Swapping residues in an antibody against a Geodermatophilus STAS domain

The target is a STAS domain-containing protein from Geodermatophilus, possibly just one domain of it. Its site spans two helical segments, the loops following them and adjoining strands, mixing charged side chains with exposed backbone.

Target sequence: MLHTHDRALVATLDRSAGTIRVSGHLTSLGADLVRGTADQLRSDGHLRVTLDVRGVRAADDEGWAVLRELHRDFRRDGGELLIRG

Starting antibody Fv: VH: DVQLQESGPSLVKPSQTLSLTCSVTGDSGSKYRISWIRKFPGNRLEYMGYVDYKGNSHYNPSLKSRISITRDTSKNQYYLDLNSVTTEDTATYYCANAGGDYWGQGTLVTVSA VL: DIVLTQSPATLSVTPGNSVSLSCRASQSIGTDLHWYQQKSHESPRLLIKFASESLSGIPSRFSGSGSGTDFTLSINSVETEDFGMYFCQQVKGKIQTFGGGTKLEIK

All structures and outcomes here were computed, and none was measured. Numbering runs sequentially along each chain. Antibody residues are marked heavy or light, and unmarked residues are the target's. Each mutant was built on and compared with the parent, the best design so far.

Mutant 1. Heavy Asp27→Asn + heavy Asn97→Gly + light Lys94→Arg changed two residues that grazed Arg76 and one that rested on Asp44. Predicted engagement of the target waned sharply. No reliable pose emerged, so contacts could not explain the loss.

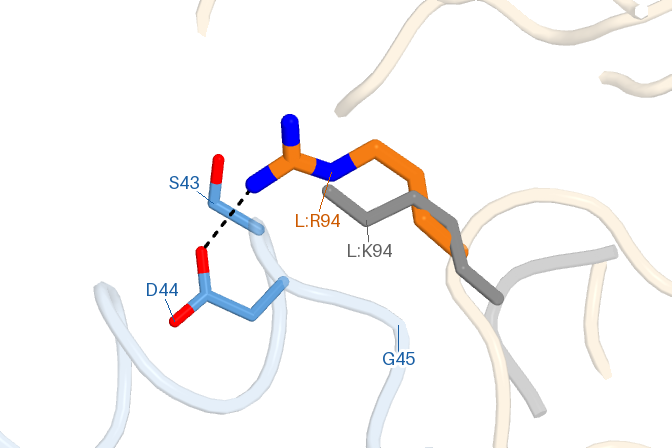
Light Lys94→Arg near Ser43, Asp44 and Gly45, with the old side chain gray, the new one orange and the target blue. Each close-up shows one of several predicted models, with close polar atoms joined by dashes; the discussion ignores those that don't recur across predictions.

Mutant 2. Heavy Tyr53→Leu + light Gln96→Met replaced a CDR-H2 ring lying against Asp39, Arg42 and Ser43, hydrogen-bonded to the Asp39 backbone, and a CDR-L3 residue brushing Leu47. The mutant was expected to bind more strongly and became the parent. Heavy Leu53 kept only Arg42, and light Met96 skimmed Gly45; these sparser contacts did not explain the gain.

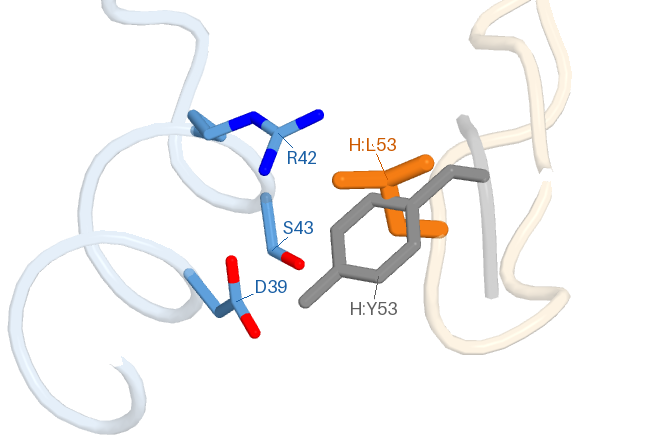
Heavy Tyr53→Leu beside Asp39, Arg42 and Ser43.

Mutant 3. Heavy Leu53→His + light Met96→His revisited those contacts with Arg42 and Gly45. In silico, affinity improved, and both histidines were carried forward. Heavy His53 regained Asp39 and Ser43, while light His96 bonded to the Gly45 backbone and met Leu47. Heavy Arg33 gained a salt bridge to Asp77. Compact polar rings, able both to pack and to hydrogen-bond, plausibly suited this surface.

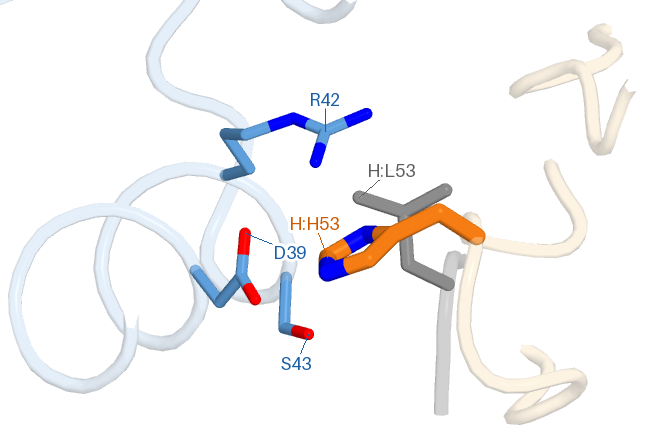
Heavy Leu53→His beside Asp39, Arg42 and Ser43.

Mutant 4. Heavy Tyr32→Ile + heavy Gly99→Tyr altered a CDR-H1 ring against Arg76 and a CDR-H3 glycine bonded backbone to backbone with Asp77. Adding them was predicted to make binding much weaker. Heavy Tyr99 reached Leu47 and Glu80 but lost the backbone bond, and heavy Asp27 lost its salt bridge to Arg76. The added bulk may have displaced the loops.

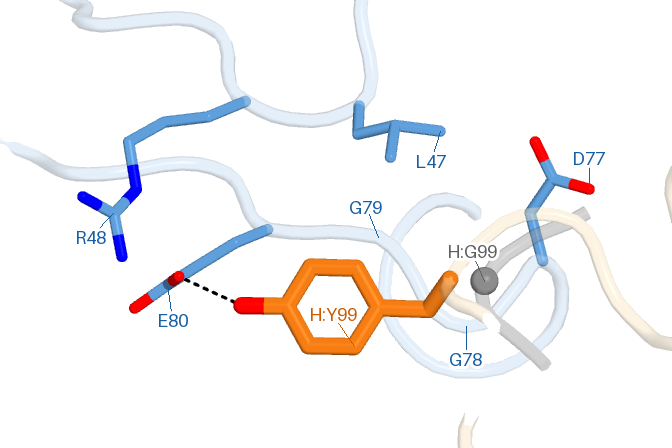
Heavy Gly99→Tyr among Leu47, Asp77 and Glu80.

Mutant 5. Heavy Tyr32→Phe + heavy Gly99→Arg changed the same partners of Arg76 and Asp77. Judged against the parent, they conferred greatly diminished predicted binding. Heavy Phe32 only brushed the target, and heavy Arg99 traded the backbone bond for a Glu80 salt bridge, apparently too little compensation.

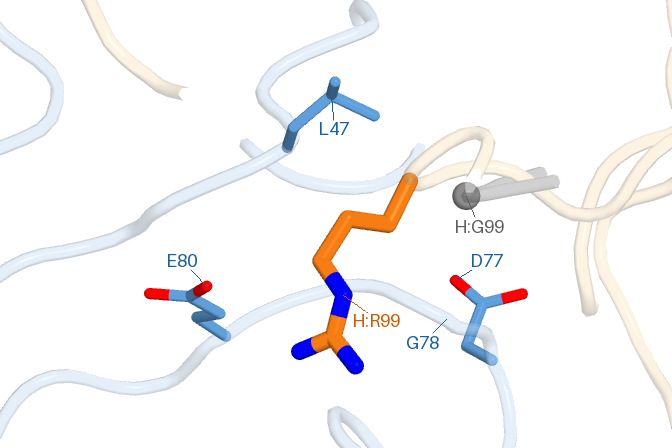
Heavy Gly99→Arg near Asp77 and Glu80.

Mutant 6. Heavy His58→Leu + light Phe50→Leu removed a hydrogen bond to the Ser43 backbone and a CDR-L2 ring covering Leu47, Arg48 and Glu80. Modelled engagement fell steeply. Heavy Leu58 made no lasting contact, and light Leu50 kept only Arg48. Leucine offers neither a polar group nor a flat face, and either absence could have mattered.

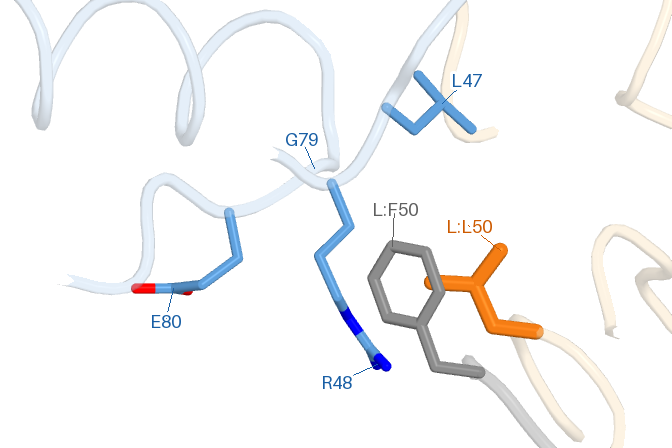
Light Phe50→Leu beside Leu47, Arg48 and Glu80.

Mutant 7. Heavy Lys31→Phe + heavy Tyr32→Lys + light Gly93→Asn changed residues that respectively grazed Arg76, leaned on it and skimmed Gly45. The mutant was expected to bind more weakly. Heavy Lys32 made a backbone bond to Asp77 but placed its charge near Arg76, which lost heavy Asp27 and heavy Ser30 as partners. Repulsion in this arrangement may have contributed.

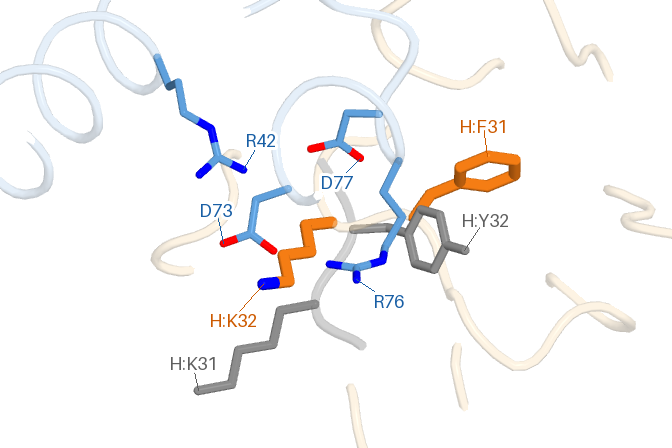
Heavy Tyr32→Lys + heavy Lys31→Phe near Arg76 and Asp77.

Mutant 8. Heavy Asp52→Lys + heavy His53→Arg replaced a hydrogen-bond partner of Ser43 and the ring against Asp39, Arg42 and Ser43. In silico, affinity declined greatly. Heavy Lys52 lost the hydrogen bond, and heavy Arg53 paired with Asp73 but sat near Arg42. The extra positive charge probably fitted poorly there.

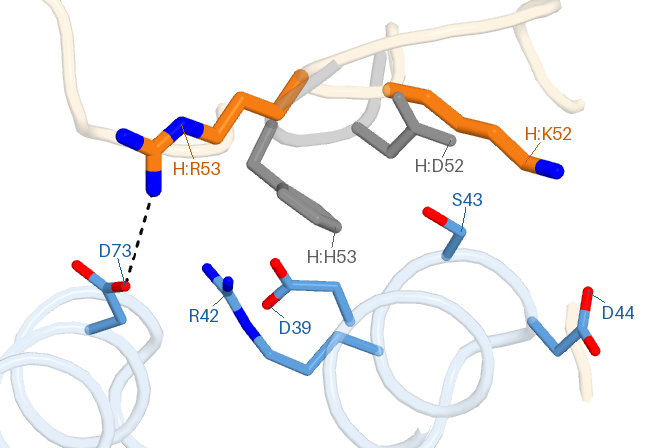
Heavy His53→Arg + heavy Asp52→Lys near Arg42, Ser43 and Asp73.

Mutant 9. Heavy Gly99→Ser + light Val91→Pro altered the backbone partner of Asp77 and a hydrophobic contact with Leu47. Adding them was predicted to weaken binding severely. No dependable pose remained to interpret, though proline might have distorted CDR-L3.

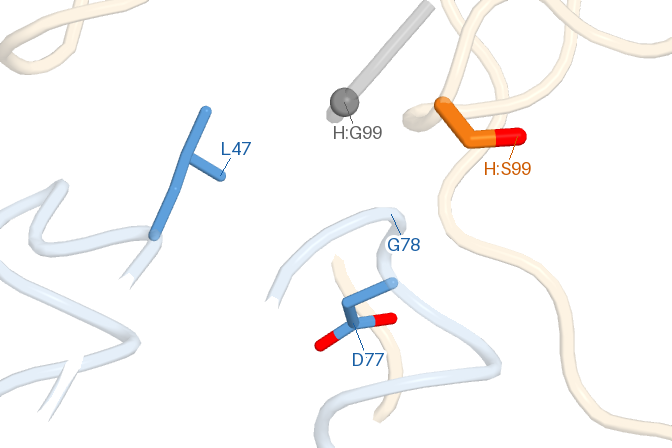
Heavy Gly99→Ser near Leu47, Asp77 and Gly78.

Mutant 10. Heavy Arg33→Lys + heavy Asp52→Tyr + light Phe50→His changed an arginine linking Asp77 to the Arg42 and His46 backbones, a Ser43 partner, and the ring over Leu47, Arg48 and Glu80. Against the parent, they conferred far poorer predicted binding. Heavy Tyr52 added bonds to Asp39 and Arg42, but heavy Lys33 lost His46 and the salt bridge, and light His50 kept only Arg48. Lysine probably could not match arginine's branched bonding.

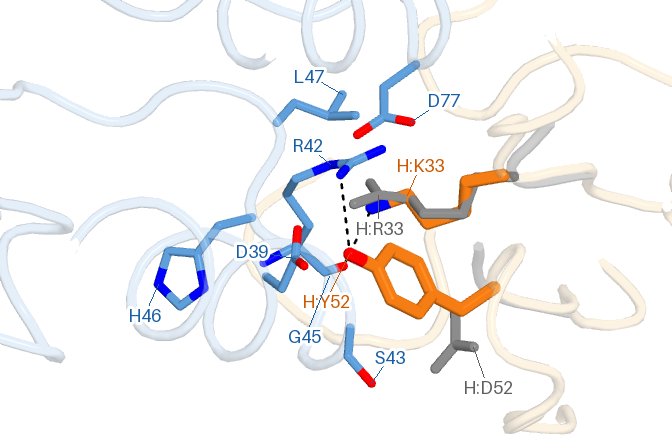
Heavy Arg33→Lys + heavy Asp52→Tyr among Arg42, Ser43, His46 and Asp77.

Mutant 11. Heavy Tyr32→Asp + heavy Gly99→Ser replaced the ring on Arg76 and the glycine bonded to Asp77. Computed engagement waned. Serine preserved the backbone bond, while heavy Asp32 paired with Arg76 but approached Asp77. With opposite charges adjacent on the target, attraction to one may have brought repulsion from the other.

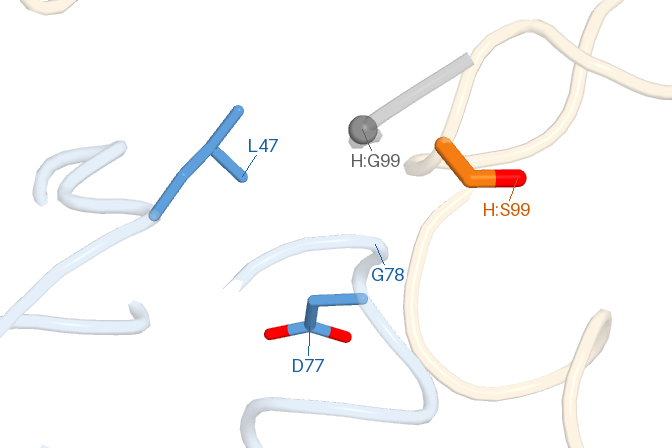
Heavy Gly99→Ser beside Asp77 and Gly78.

Mutant 12. Heavy Ser30→Thr + heavy Tyr50→Val changed hydrogen-bond partners of Arg76 and of the Ser43 and Gly45 backbones. The mutant was expected to bind about as well as the parent, which was retained. Heavy Thr30 still touched Arg76, but all those bonds vanished, suggesting they were dispensable.

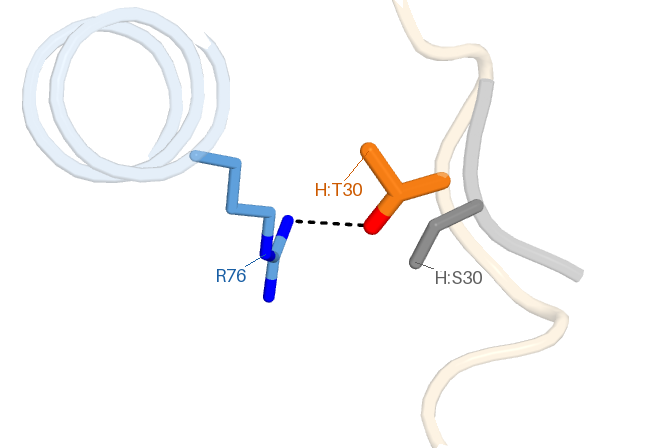
Heavy Ser30→Thr beside Arg76.

Mutant 13. Heavy His53→Phe + heavy Asn97→Tyr replaced the ring on Asp39, Arg42 and Ser43 and an amide bonded to the Arg76 backbone. In silico, affinity dropped far below the parent's. Heavy Phe53 lost Ser43, and heavy Tyr97 merely grazed Arg76 and Asp77. Tyrosine may have been too large for the amide's place.

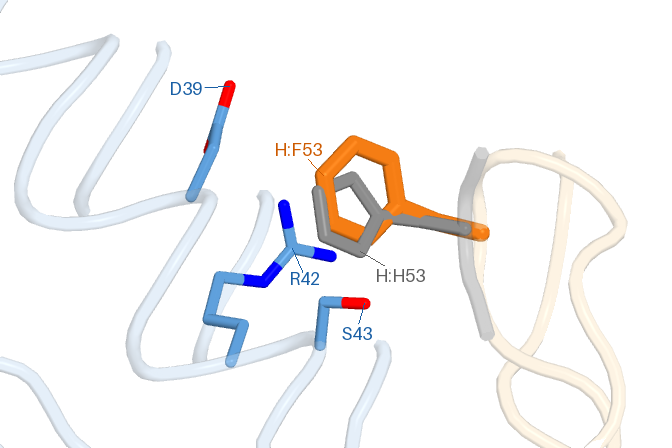
Heavy His53→Phe beside Asp39, Arg42 and Ser43.

Mutant 14. Heavy Tyr32→Lys + heavy Arg33→Tyr + heavy Ala98→Phe changed the ring on Arg76, the arginine bridging to Asp77, and an alanine brushing Leu47 and Asp77. Adding them was predicted to make little difference, so the parent stayed. Heavy Lys32 took over the Asp77 salt bridge, heavy Tyr33 bonded to the Ser43 backbone, and heavy Phe98 covered Arg42, Gly45 and Leu47. These gains perhaps offset losing the arginine.

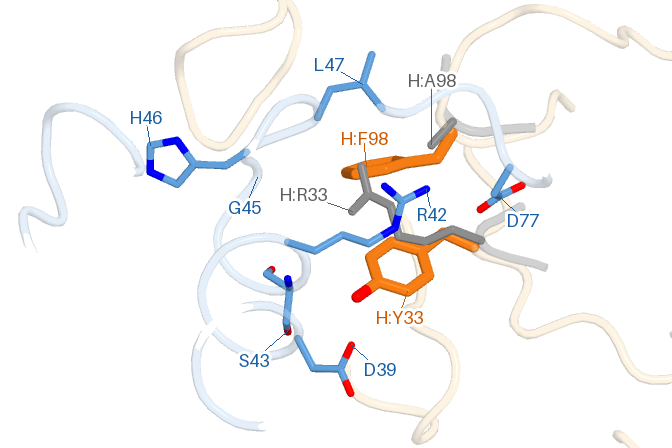
Heavy Arg33→Tyr + heavy Ala98→Phe among Arg42, Ser43, Leu47 and Asp77.

Mutant 15. Heavy Tyr32→Trp + light Phe50→Tyr + light Val91→Leu enlarged a residue against Arg76 and two against Leu47. Judged against the parent, they conferred much weaker predicted binding. Heavy Trp32 and light Leu91 found no new partners, and light Tyr50 kept only Arg48, suggesting that the extra size disturbed the fit.

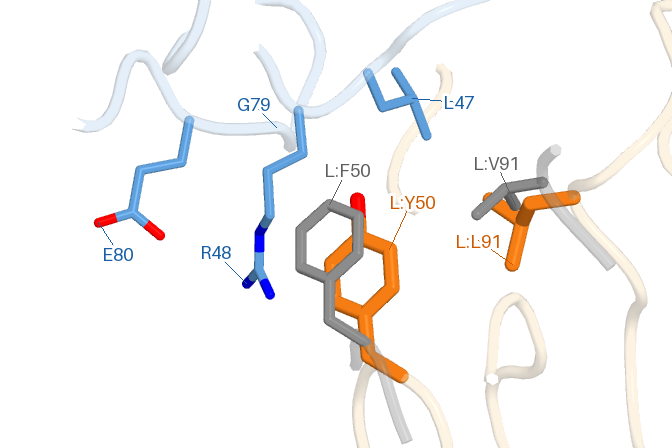
Light Phe50→Tyr + light Val91→Leu near Leu47 and Arg48.

Mutant 16. Heavy Asp101→Thr + light Phe50→Tyr changed a marginal neighbor of Gly78 and the ring spanning Leu47, Arg48 and Glu80. Predicted engagement weakened. Light Tyr50 bonded to the Arg48 backbone but gave up Leu47 and Glu80, and light Thr31 lost its bond to Arg48. The hydroxyl may have shifted the ring.

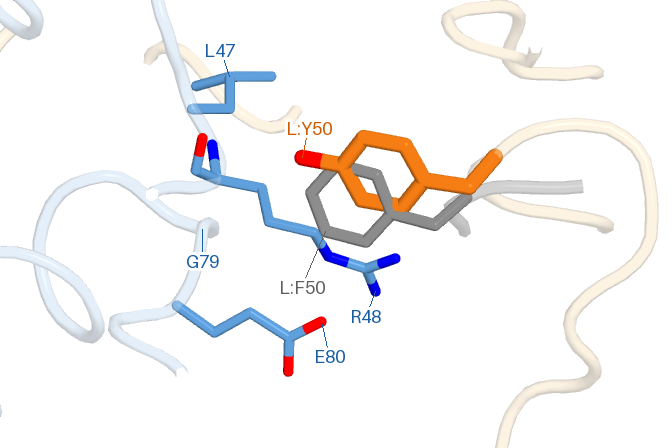
Light Phe50→Tyr beside Leu47, Arg48 and Glu80.

Mutant 17. Heavy Ser30→Arg + light Asp32→Val + light Lys94→Arg altered a hydrogen bond to Arg76, a salt bridge to Arg48 and a contact with Asp44. The mutant was expected to bind far more weakly. Light Arg94 gained a salt bridge to Asp44, but the other new residues lost steady contact. Leaving Arg48 without that acidic partner, or bringing positive charge toward Arg76, could have been costly.

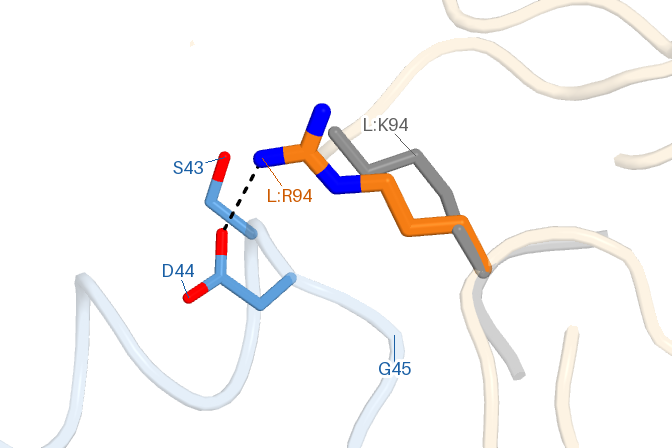
Light Lys94→Arg near Ser43, Asp44 and Gly45.

Mutant 18. Heavy Lys31→Phe + heavy Tyr32→Lys + heavy Ala98→Phe changed the residues grazing and leaning on Arg76 and the alanine near Leu47. In silico, affinity improved, and all three swaps were kept. Heavy Phe31 took over against Arg76, heavy Lys32 lay along Arg42, Asp73 and Asp77, and heavy Phe98 met Leu47. Mutant 7 shared the first two swaps, so heavy Phe98 may have helped them settle, although that mutant's light Asn93 clouded the comparison.

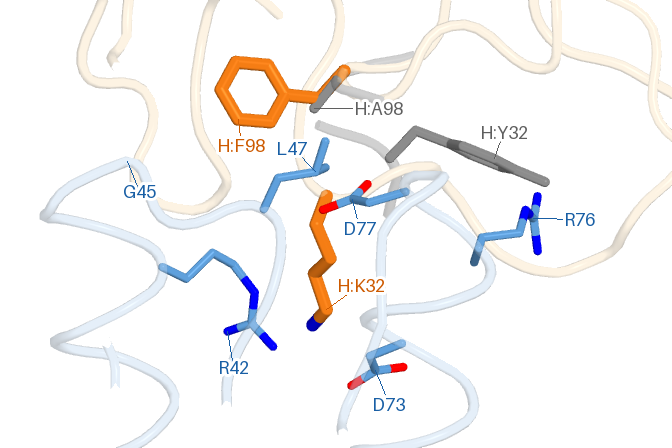
Heavy Tyr32→Lys + heavy Ala98→Phe among Arg42, Leu47, Asp73 and Asp77.

Mutant 18 was the best design overall, with a confidently modelled interface and predicted binding far better than the start's. It carried heavy Lys31→Phe + heavy Tyr32→Lys + heavy Tyr53→His + heavy Ala98→Phe + light Gln96→His.

Final sequence: VH: DVQLQESGPSLVKPSQTLSLTCSVTGDSGSFKRISWIRKFPGNRLEYMGYVDHKGNSHYNPSLKSRISITRDTSKNQYYLDLNSVTTEDTATYYCANFGGDYWGQGTLVTVSA VL: DIVLTQSPATLSVTPGNSVSLSCRASQSIGTDLHWYQQKSHESPRLLIKFASESLSGIPSRFSGSGSGTDFTLSINSVETEDFGMYFCQQVKGKIHTFGGGTKLEIK

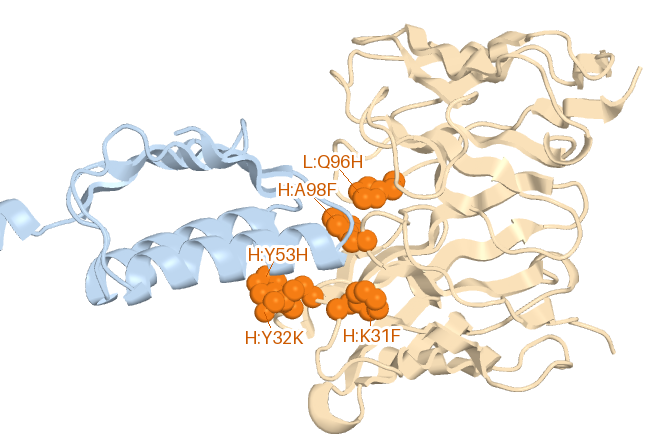
The final complex, with the target pale blue, the antibody pale orange and side chains that differ from the start as orange spheres.

Because swaps always came in groups, preferences at single positions remain inferences. Around Arg76 and Asp77, the predictions favored an acid at heavy 27, phenylalanine at heavy 31 combined with lysine at heavy 32, arginine at heavy 33, asparagine at heavy 97 and glycine at heavy 99. Along Asp39, Arg42 and Ser43, they favored a compact polar ring at heavy 53 beside heavy Lys54. Leu47 suited hydrophobic cover from heavy Phe98, light Phe50 and light Val91, while Arg48 suited the polar pair light Thr31 and light Asp32.

The predictions disfavored mutants that put bulk at heavy 97 or heavy 99, added positive charge at heavy 52 and heavy 53, or replaced light Phe50. A new salt bridge repeatedly failed to rescue a mutant that lost existing backbone bonds or packing.